# Tuning an antibody against a bacterial carrier domain

The starting design is an antibody Fv that sits against a largely helical face of a bacterial carrier domain-containing protein.

Target: MPIDEIKEKLKDFMVQFISNINISDDESIFTSGLVNSLFAMQLVLFMEKEFQFKVEDNDLHIDNFKTLNAMSGFVERKLG

Starting design: VH: EVQLQESGPGLVKPSQSLSLTCTVTGYTITENDLLNWLRQLPGNKLEWMGYILGDRITRYNPSLKRRISITRDTSKNQFFLQLNSVTTEDTATYYCARTPLEEPEGIDYWGQGTSVTVSS VL: DIQMTQTTSSLSASLGDRVTISCRASQDIYGELNWYQQKPDGTVKLLIYYANNLHSGVPSRFSGSGSGTDYSLTISNLDQDDIATYFCQQFDLDYSTFGGGTKLEIK

Backbone model:
């Protein structure tokens, strides 16, 4: 799956929780106060369902979910 | 009325396993619930032990990682703690608890707590 | 590893008083801090989530504030039912950590 398609699906999910997203792909979604760590868990559930892979214990680091680039890179690595 | 209730043995011998059940009534556990186990050690020390989310996403306190397992049974509306190779340092009051993810708050439902003593 | 410090382990006050309980994080936690009340019988209830949001059913005389590393719980117009131990909690993706607790007694 192309990384741009991965990013589009992630953005579509995030707009349900973050109004008026105008954040660059490298900007942290947590430091802006737009979301919290529990949102990261919702995102994990979405990723597993949407992209059909399993998130493992060692995958649960905040650095994998801080930015759109980090999230999409993580998904790309899990898809192999 | 939502209730979480811990059940299991109050006394466990060192080197054995501690097994506890959390029974949930008043609502049905969803895939969007973080189902936590916590314990209160002597001296008021609250310790988060871990959670299960969905059927298989688990996260454990690193201090317990090789000894702990959290599982759930959706058909019984229950989730479980297993702590292997216990010592007297595992003597505590154990709590099961829920964190919702759909409208996230902190841990909004707690069990009453169950006292477990590890002694020979 | 984020450490949560409640430097005051116990505190005594009179009915009707206003008290403030402090909690300090070892690093910035971005407001991801909750407050809990543990009654003497061991029951635990959520009071405040995300630093300053009141949980449903909690009296408005409870309030939370703070940011960065410094957070506080304020209880106004102290009532007999406020005899409890109060814990702060930080949480993130990795794990959750509690403060050591502050026991409140009413004279």
């Amino acid at each position: 799956m192309p990384i741009d398609e991965i990013k589009e699906k992630l953005k579509d999910f995030m707009v349900q929780f973050i109004s008026n997203i105008n954040i660059s792909d490298d900007e942290s979604i947590f430091t802006s106060g737009l979301v919290n760590s529990l949102f990261a868990m919702q995102l994990v559930l979405f990723m597993e369902k949407e992209f059909q892979f399993k998130v493992e214990d060692n995958d649960l680091h905040i650095d994998n979910f801080k930015t759109l680039n980090a999230m999409s890179g993580f998904v790309e690595r899990k898809l192999g | 009325e939502v209730q979480l209730q811990e059940s299991g043995p109050g006394l466990v011998k060192p080197s054995q396993s501690l097994s506890l059940t959390c029974t949930v009534t008043g609502y049905t556990i969803t895939e969007n619930d973080l189902l936590n186990w916590l314990r209160q050690l002597p001296g008021n020390k609250l310790e988060w032990m871990g959670y299960i989310l969905g059927d298989r996403i688990t996260r454990y306190n690193p201090s317990l990682k090789r000894r702990i397992s959290i599982t759930r049974d959706t058909s019984k509306n229950q989730f479980f703690l297993q702590l292997n190779s216990v010592t007297t340092e595992d003597t505590a009051t154990y709590y099961c608890a829920r964190t919702p993810l759909e409208e996230p708050e902190g841990i909004d439902y707690w069990g009453q707590g169950t006292s477990v003593t590890v002694s020979s | 590893d984020i450490q949560m410090t409640q430097t005051t382990s116990s505190l005594s006050a009179s009915l009707g008083d206003r008290v403030t309980i402090s909690c300090r994080a070892s690093q910035d936690i971005y407001g991801e801090l909750n407050w809990y009340q543990q009654k003497p019988d061991g029951t635990v209830k959520l009071l405040i989530y995300y630093a300053n949001n009141l949980h449903s059913g909690v009296p408005s005389r409870f309030s939370g504030s703070g940011s960065g590393t410094d957070y506080s719980l304020t209880i106004s117009n102290l009532d007999q039912d406020d005899i409890a131990t109060y814990f702060c909690q930080q949480f993130d993706l990795d794990y959750s950590t509690f403060g050591g607790g502050t026991k409140l007694e009413i004279k």

Antibody residues are marked HC (heavy chain) or LC (light chain), and unmarked residues belong to the target. Numbering runs sequentially along each chain. All structures and binding outcomes here come from computation, not experiment.

At the centre, HC Thr99, HC Leu101, HC Pro104 and LC Phe91 surround Leu38, while HC Tyr51, HC Leu101 and LC Leu93 meet Met41. Around them, salt bridges join HC Glu31 to Lys49, HC Arg56 to Glu48 and HC Arg59 to Asp57. Each variant is built on and compared with the incumbent, the best design so far.

## 1. HC R59K + LC L93I

The HC R59K + LC L93I variant is predicted to bind better than the starting design and becomes the incumbent. HC Lys59 keeps the Asp57 salt bridge and adds hydrogen bonds to the backbones of Asp57 and Leu60. LC Ile93 retains the leucine's contacts and also reaches Leu60, His61 and Phe65. Either mutation could account for the gain.

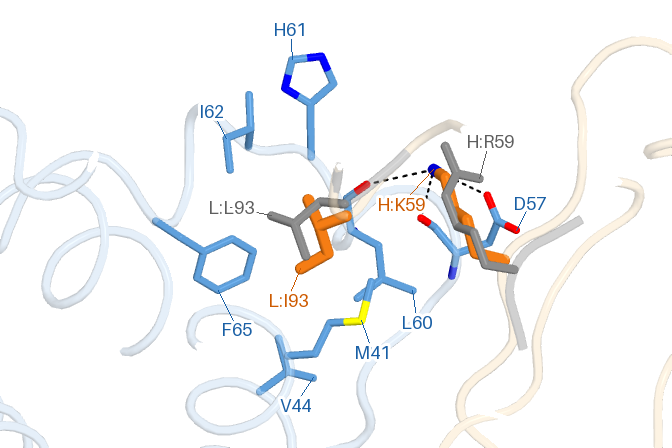
LC L93I + HC R59K near Met41, Asp57, Leu60 and Phe65, with old side chains gray, new ones orange and target residues blue. Only one of the repeated predictions is pictured each time, with dashes for its possible hydrogen bonds; the text goes by what most predictions agree on, which may be fewer bonds.

## 2. HC R56D + I57T

In this binder, HC R56D + I57T reduces predicted binding. The aspartate gives up arginine's salt bridge to Glu48. The threonine hydrogen-bonds to Glu48 and Lys54, but loses isoleucine's packing against Val44, Val55 and Leu60. Neighbouring HC Asp55 also ends up near Glu48, suggesting charge repulsion.

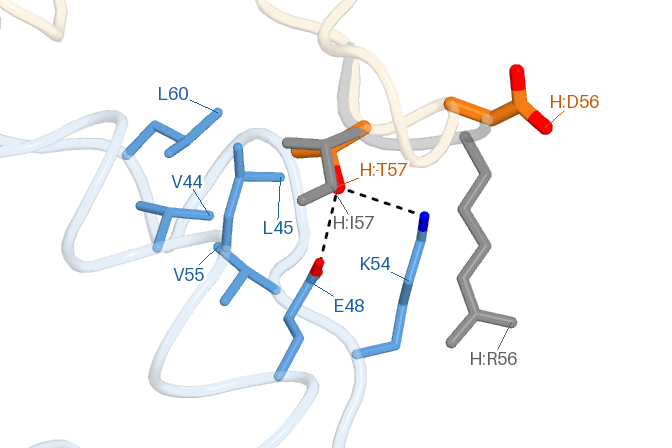
HC R56D + I57T beside Val44, Glu48, Lys54 and Val55.

## 3. HC Y51L + L53K

What HC Y51L + L53K does, basically, is reduce modelled binding. HC Leu51 loses the tyrosine's contact with Met41, while HC Lys53 keeps Met41 but lets go of Leu45. A smaller side chain and a new charge may suit this greasy patch poorly, though the antibody also docks differently, which blurs the explanation.

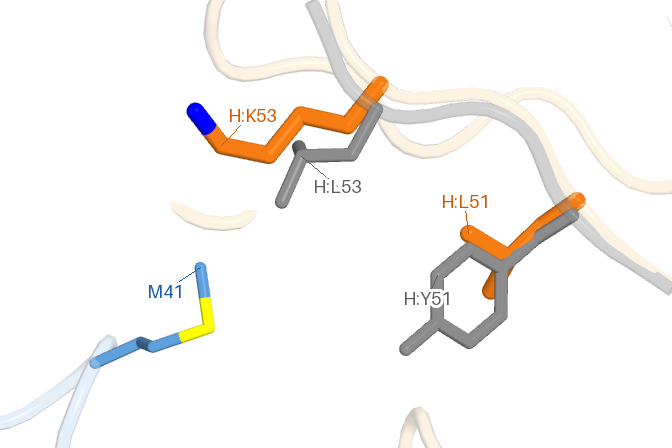
HC Y51L + L53K near Met41, with the old binder laid onto the new pose.

## 4. HC I57T

The HC I57T variant looks, computationally, like a worse binder than the incumbent. Threonine still touches Val55 and Leu60 and hydrogen-bonds to Glu48, but no longer reaches Val44. With this mutation isolated, the likely lesson is that the polar bond does not repay the lost hydrophobic bulk.

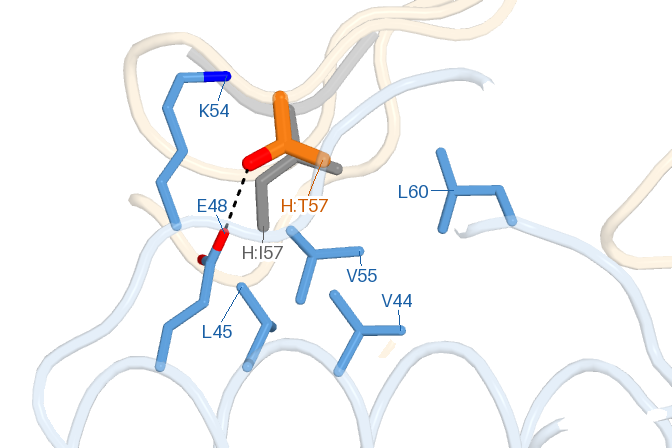
HC I57T among Val44, Glu48, Val55 and Leu60.

## 5. HC E31D + Y51G

In this binder, HC E31D + Y51G is expected to reduce binding. The shorter acid loses the Lys49 salt bridge, and glycine has no side chain to lay against Met41. The bridge from HC Lys59 to Asp57 also disappears, so several losses may contribute.

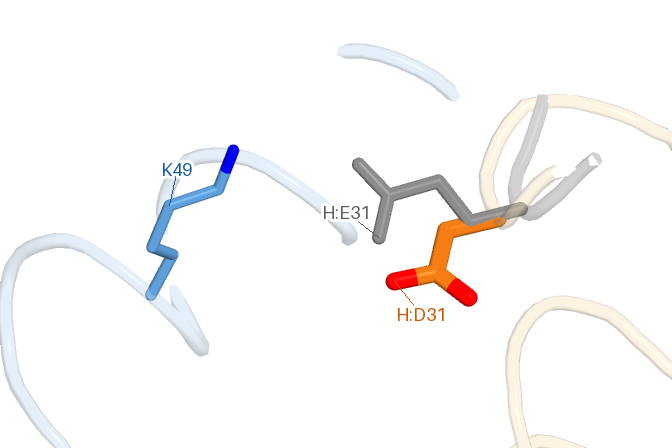
HC E31D beside Lys49.

## 6. HC P104Q

What HC P104Q does is boost predicted binding, making this the new incumbent. Proline only rested against Leu38. Glutamine keeps that contact and uses its amide to hydrogen-bond to Asn36 and Gln42. Those bonds apparently outweigh losses elsewhere, including the bond from the HC Leu101 backbone to Gln42.

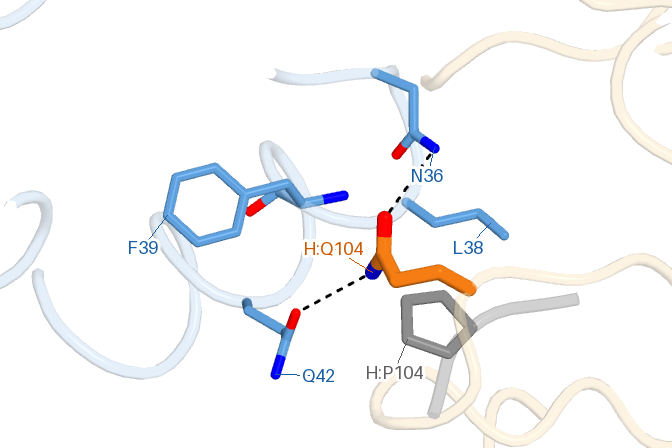
HC P104Q with Asn36, Leu38, Phe39 and Gln42.

## 7. HC T99I + LC D94E

The HC T99I + LC D94E variant is computed to be a better binder, and both mutations carry forward. HC Ile99 still contacts Leu38, now with a fully nonpolar side chain. LC Glu94 stays against His61 and, being one carbon longer, reaches the Ile62 backbone with a hydrogen bond. Both changes are plausible, but their effects cannot be separated.

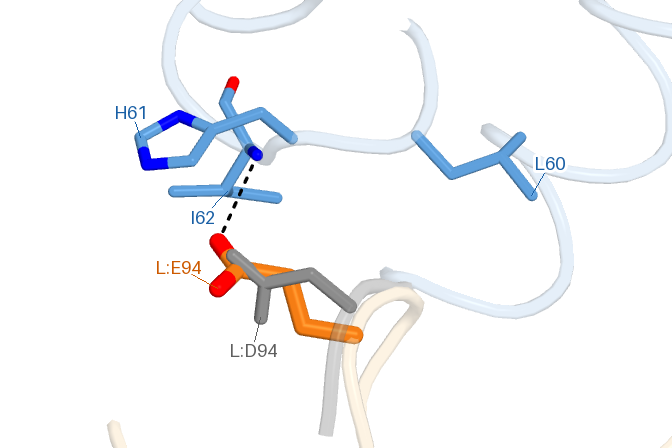
LC D94E beside Leu60, His61 and Ile62.

## 8. HC N32L + R56H

In this binder, HC N32L + R56H does not appreciably alter predicted binding, so the incumbent stays. HC position 32 remains at the fringe near Leu45. Histidine replaces arginine's salt bridges to Glu48 and Glu56 with a hydrogen bond to Glu48 and still leans on Lys54, which may be enough here.

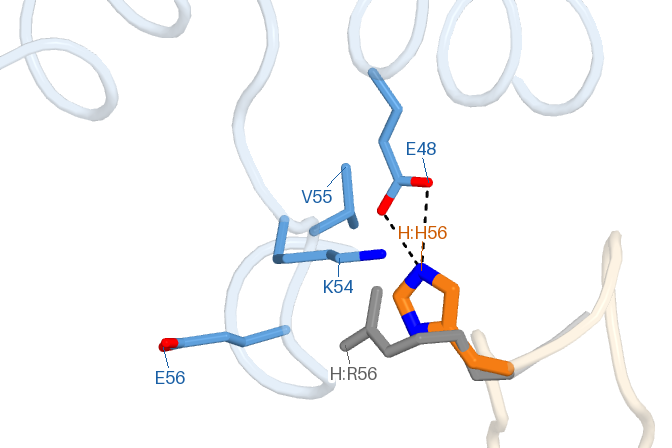
HC R56H with Glu48, Lys54, Val55 and Glu56.

## 9. HC L34D + LC E94Y

What HC L34D + LC E94Y does is sharply reduce modelled binding. HC Leu34 packed against Met41, whereas aspartate hardly reaches it and brings a probably costly charge near the hydrophobic centre. LC Tyr94 lies along Leu60, His61 and Ile62, but forfeits the bond to the Ile62 backbone.

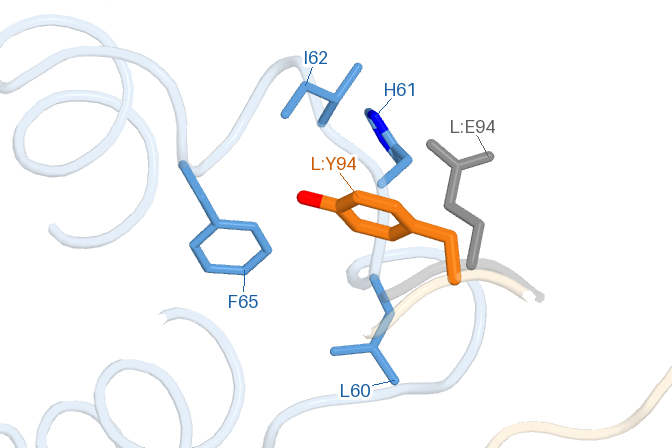
LC E94Y near Leu60, His61, Ile62 and Phe65.

## 10. HC I57H + I99P

The HC I57H + I99P variant is predicted to be a far worse binder than the incumbent. Histidine gains Val44 and a hydrogen bond to Glu48, but loses Leu60. Proline still touches Leu38, yet HC Gln104 loses its hold on Asn36 and Leu38, perhaps because proline's constrained backbone reshapes their shared loop.

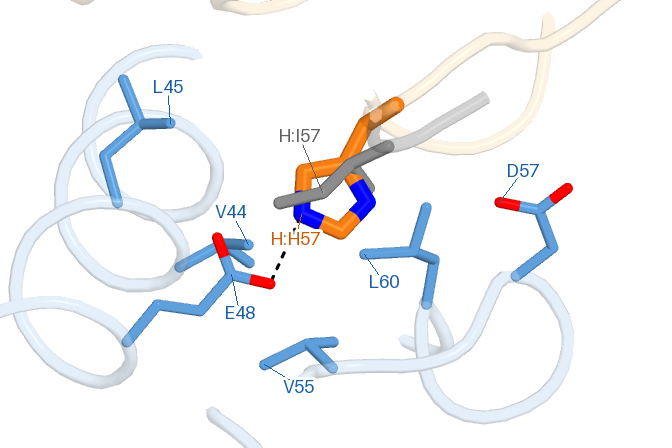
HC I57H among Val44, Glu48, Val55 and Leu60.

## 11. HC E102D + Q104R

In this binder, HC E102D + Q104R leaves computed binding about the same and is not kept. Either acid at HC position 102 only grazes Gln42. HC Arg104 drops the bonds to Asn36 and the Phe39 backbone, but preserves the Gln42 bond and packing on Leu38 and Phe39, seemingly an adequate substitute.

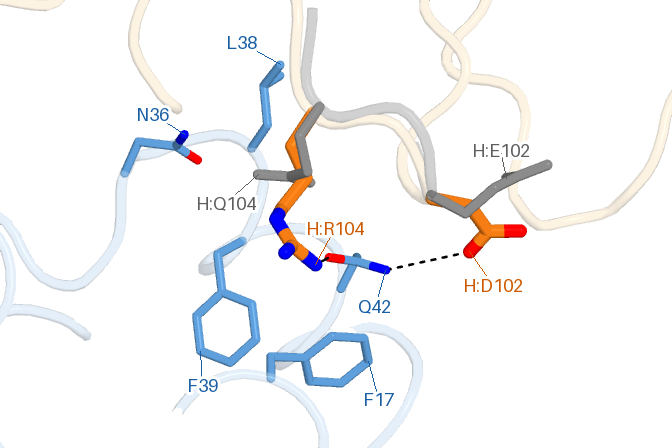
HC E102D + Q104R near Asn36, Leu38, Phe39 and Gln42.

## 12. HC N32L

What HC N32L does alone, basically, is leave predicted binding as it was, and the incumbent stands. Asparagine merely brushed Leu45, and leucine only skims Leu45 and Gln42. The extra hydrophobic surface probably buries too little to matter.

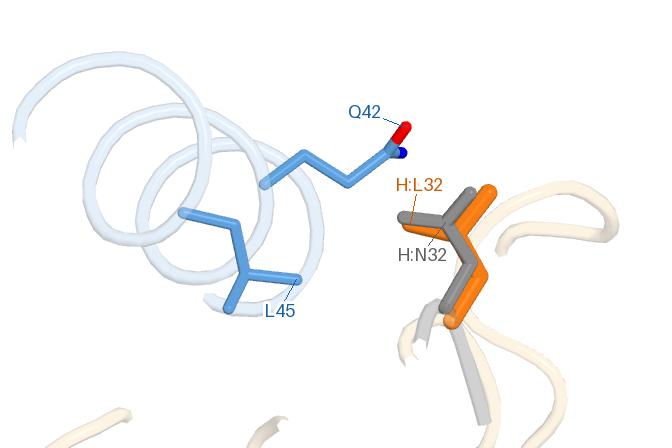
HC N32L beside Gln42 and Leu45.

## 13. HC L101F + E105L

The HC L101F + E105L variant is modelled as a worse binder than the incumbent. Both residues gain contacts: phenylalanine adds Leu45, and leucine settles against Ser37 and Leu38. However, HC Gln104 loses its Leu38 packing and its bonds to Asn36 and the Phe39 backbone. The new side chains may be crowding out a useful neighbour.

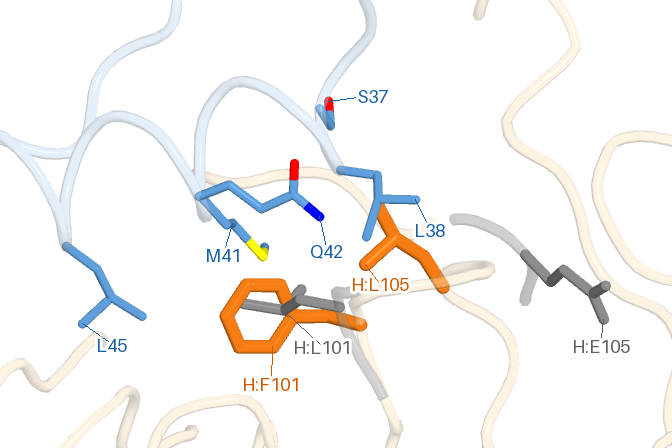
HC L101F + E105L with Ser37, Leu38, Met41, Gln42 and Leu45.

## 14. HC I57R + I99H

In this binder, HC I57R + I99H greatly reduces expected binding. Arginine forms a salt bridge with Glu48 but leaves Val55, and histidine sets a polar ring against Leu38. HC Leu34 also loses Met41, while HC Leu53 loses Val44 and Leu45. The new charge pair apparently cannot offset the disrupted hydrophobic packing.

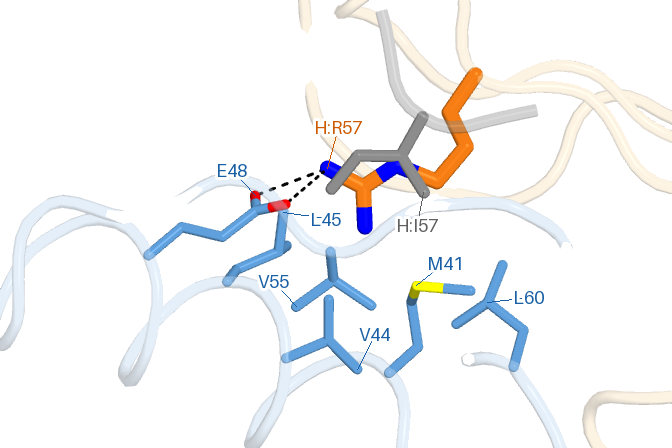
HC I57R near Val44, Glu48, Val55 and Leu60.

## 15. LC Y95S

What LC Y95S does is leave predicted binding essentially unchanged, so it is not adopted. Neither tyrosine nor serine makes lasting contact with the target. The salt bridge from HC Lys59 to Asp57 drops out without evident cost, suggesting it is not essential.

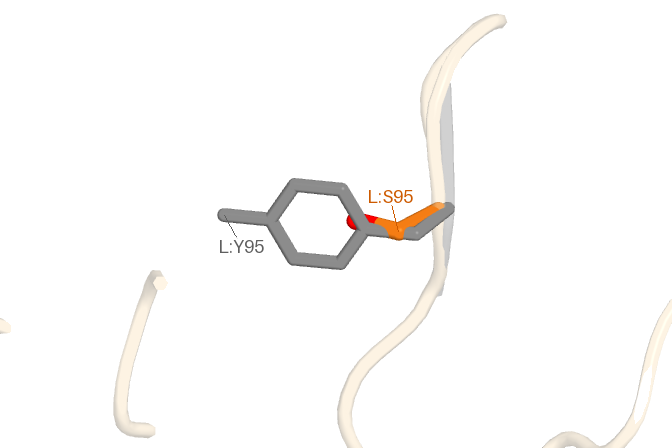
LC Y95S, with no target residue close enough to draw.

## 16. HC Y51M + LC D92Y

The HC Y51M + LC D92Y variant is predicted to bind worse than the incumbent. Methionine keeps Met41 but misses Leu60, which the tyrosine ring also covered, and nearby HC Leu34 slips off Met41. LC Tyr92 reaches Ile62 where aspartate made little contact, though whether it helps or harms is unresolved.

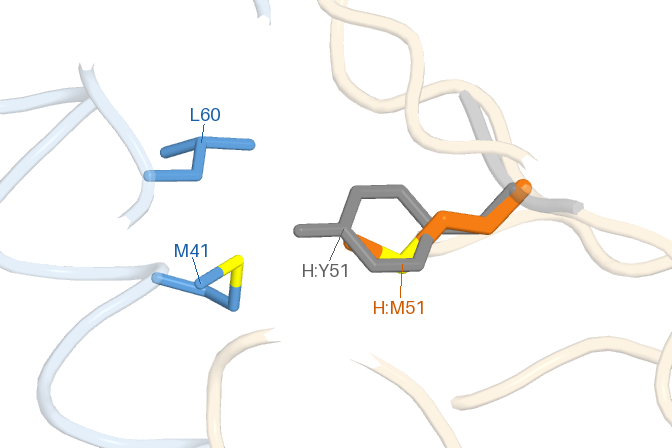
HC Y51M beside Met41 and Leu60.

## The final design and what this target wants

The best design is variant 7, carrying HC R59K + T99I + P104Q and LC L93I + D94E. It is predicted to bind far better than the start, with moderate confidence in the modelled interface.

Final design: VH: EVQLQESGPGLVKPSQSLSLTCTVTGYTITENDLLNWLRQLPGNKLEWMGYILGDRITKYNPSLKRRISITRDTSKNQFFLQLNSVTTEDTATYYCARIPLEEQEGIDYWGQGTSVTVSS VL: DIQMTQTTSSLSASLGDRVTISCRASQDIYGELNWYQQKPDGTVKLLIYYANNLHSGVPSRFSGSGSGTDYSLTISNLDQDDIATYFCQQFDIEYSTFGGGTKLEIK

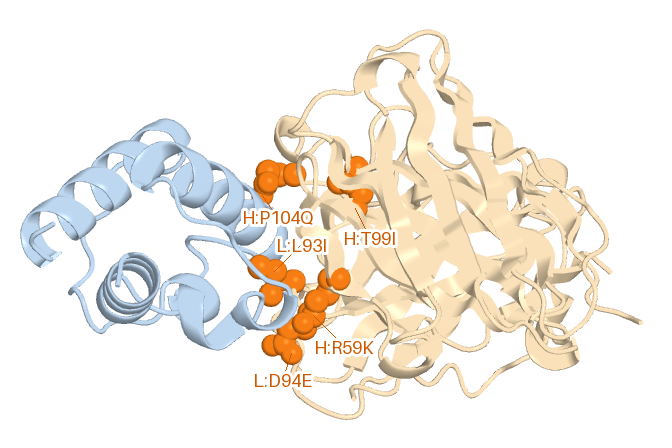
The final complex, with the target pale blue, the binder pale orange and side chains that differ from the start as orange spheres.

The predictions favor a nonpolar centre. HC Ile99, HC Leu101 and LC Phe91 cover Leu38, while HC Leu34, HC Tyr51, HC Leu53 and LC Ile93 gather around Met41. HC Ile57 extends the patch to Val55 and Leu60, and every variant with a polar replacement there fares worse.

At the rim, they favor long polar side chains. The clearest case is HC Gln104, which bonds to Asn36 and Gln42 while touching Leu38. HC Lys59 and LC Glu94 reach the target's backbone, although each arrives with a second mutation. HC Glu31 pairs with Lys49, and HC position 56 seems to want a hydrogen-bond donor for Glu48, either arginine or histidine.

They argue against charges in the hydrophobic patch, an acid facing Glu48, losing the ring at HC position 51, proline at HC position 99 and extra bulk around HC Gln104. These warnings come from paired mutations, so individual blame is uncertain. Changes at peripheral HC position 32 and LC position 95 make little predicted difference.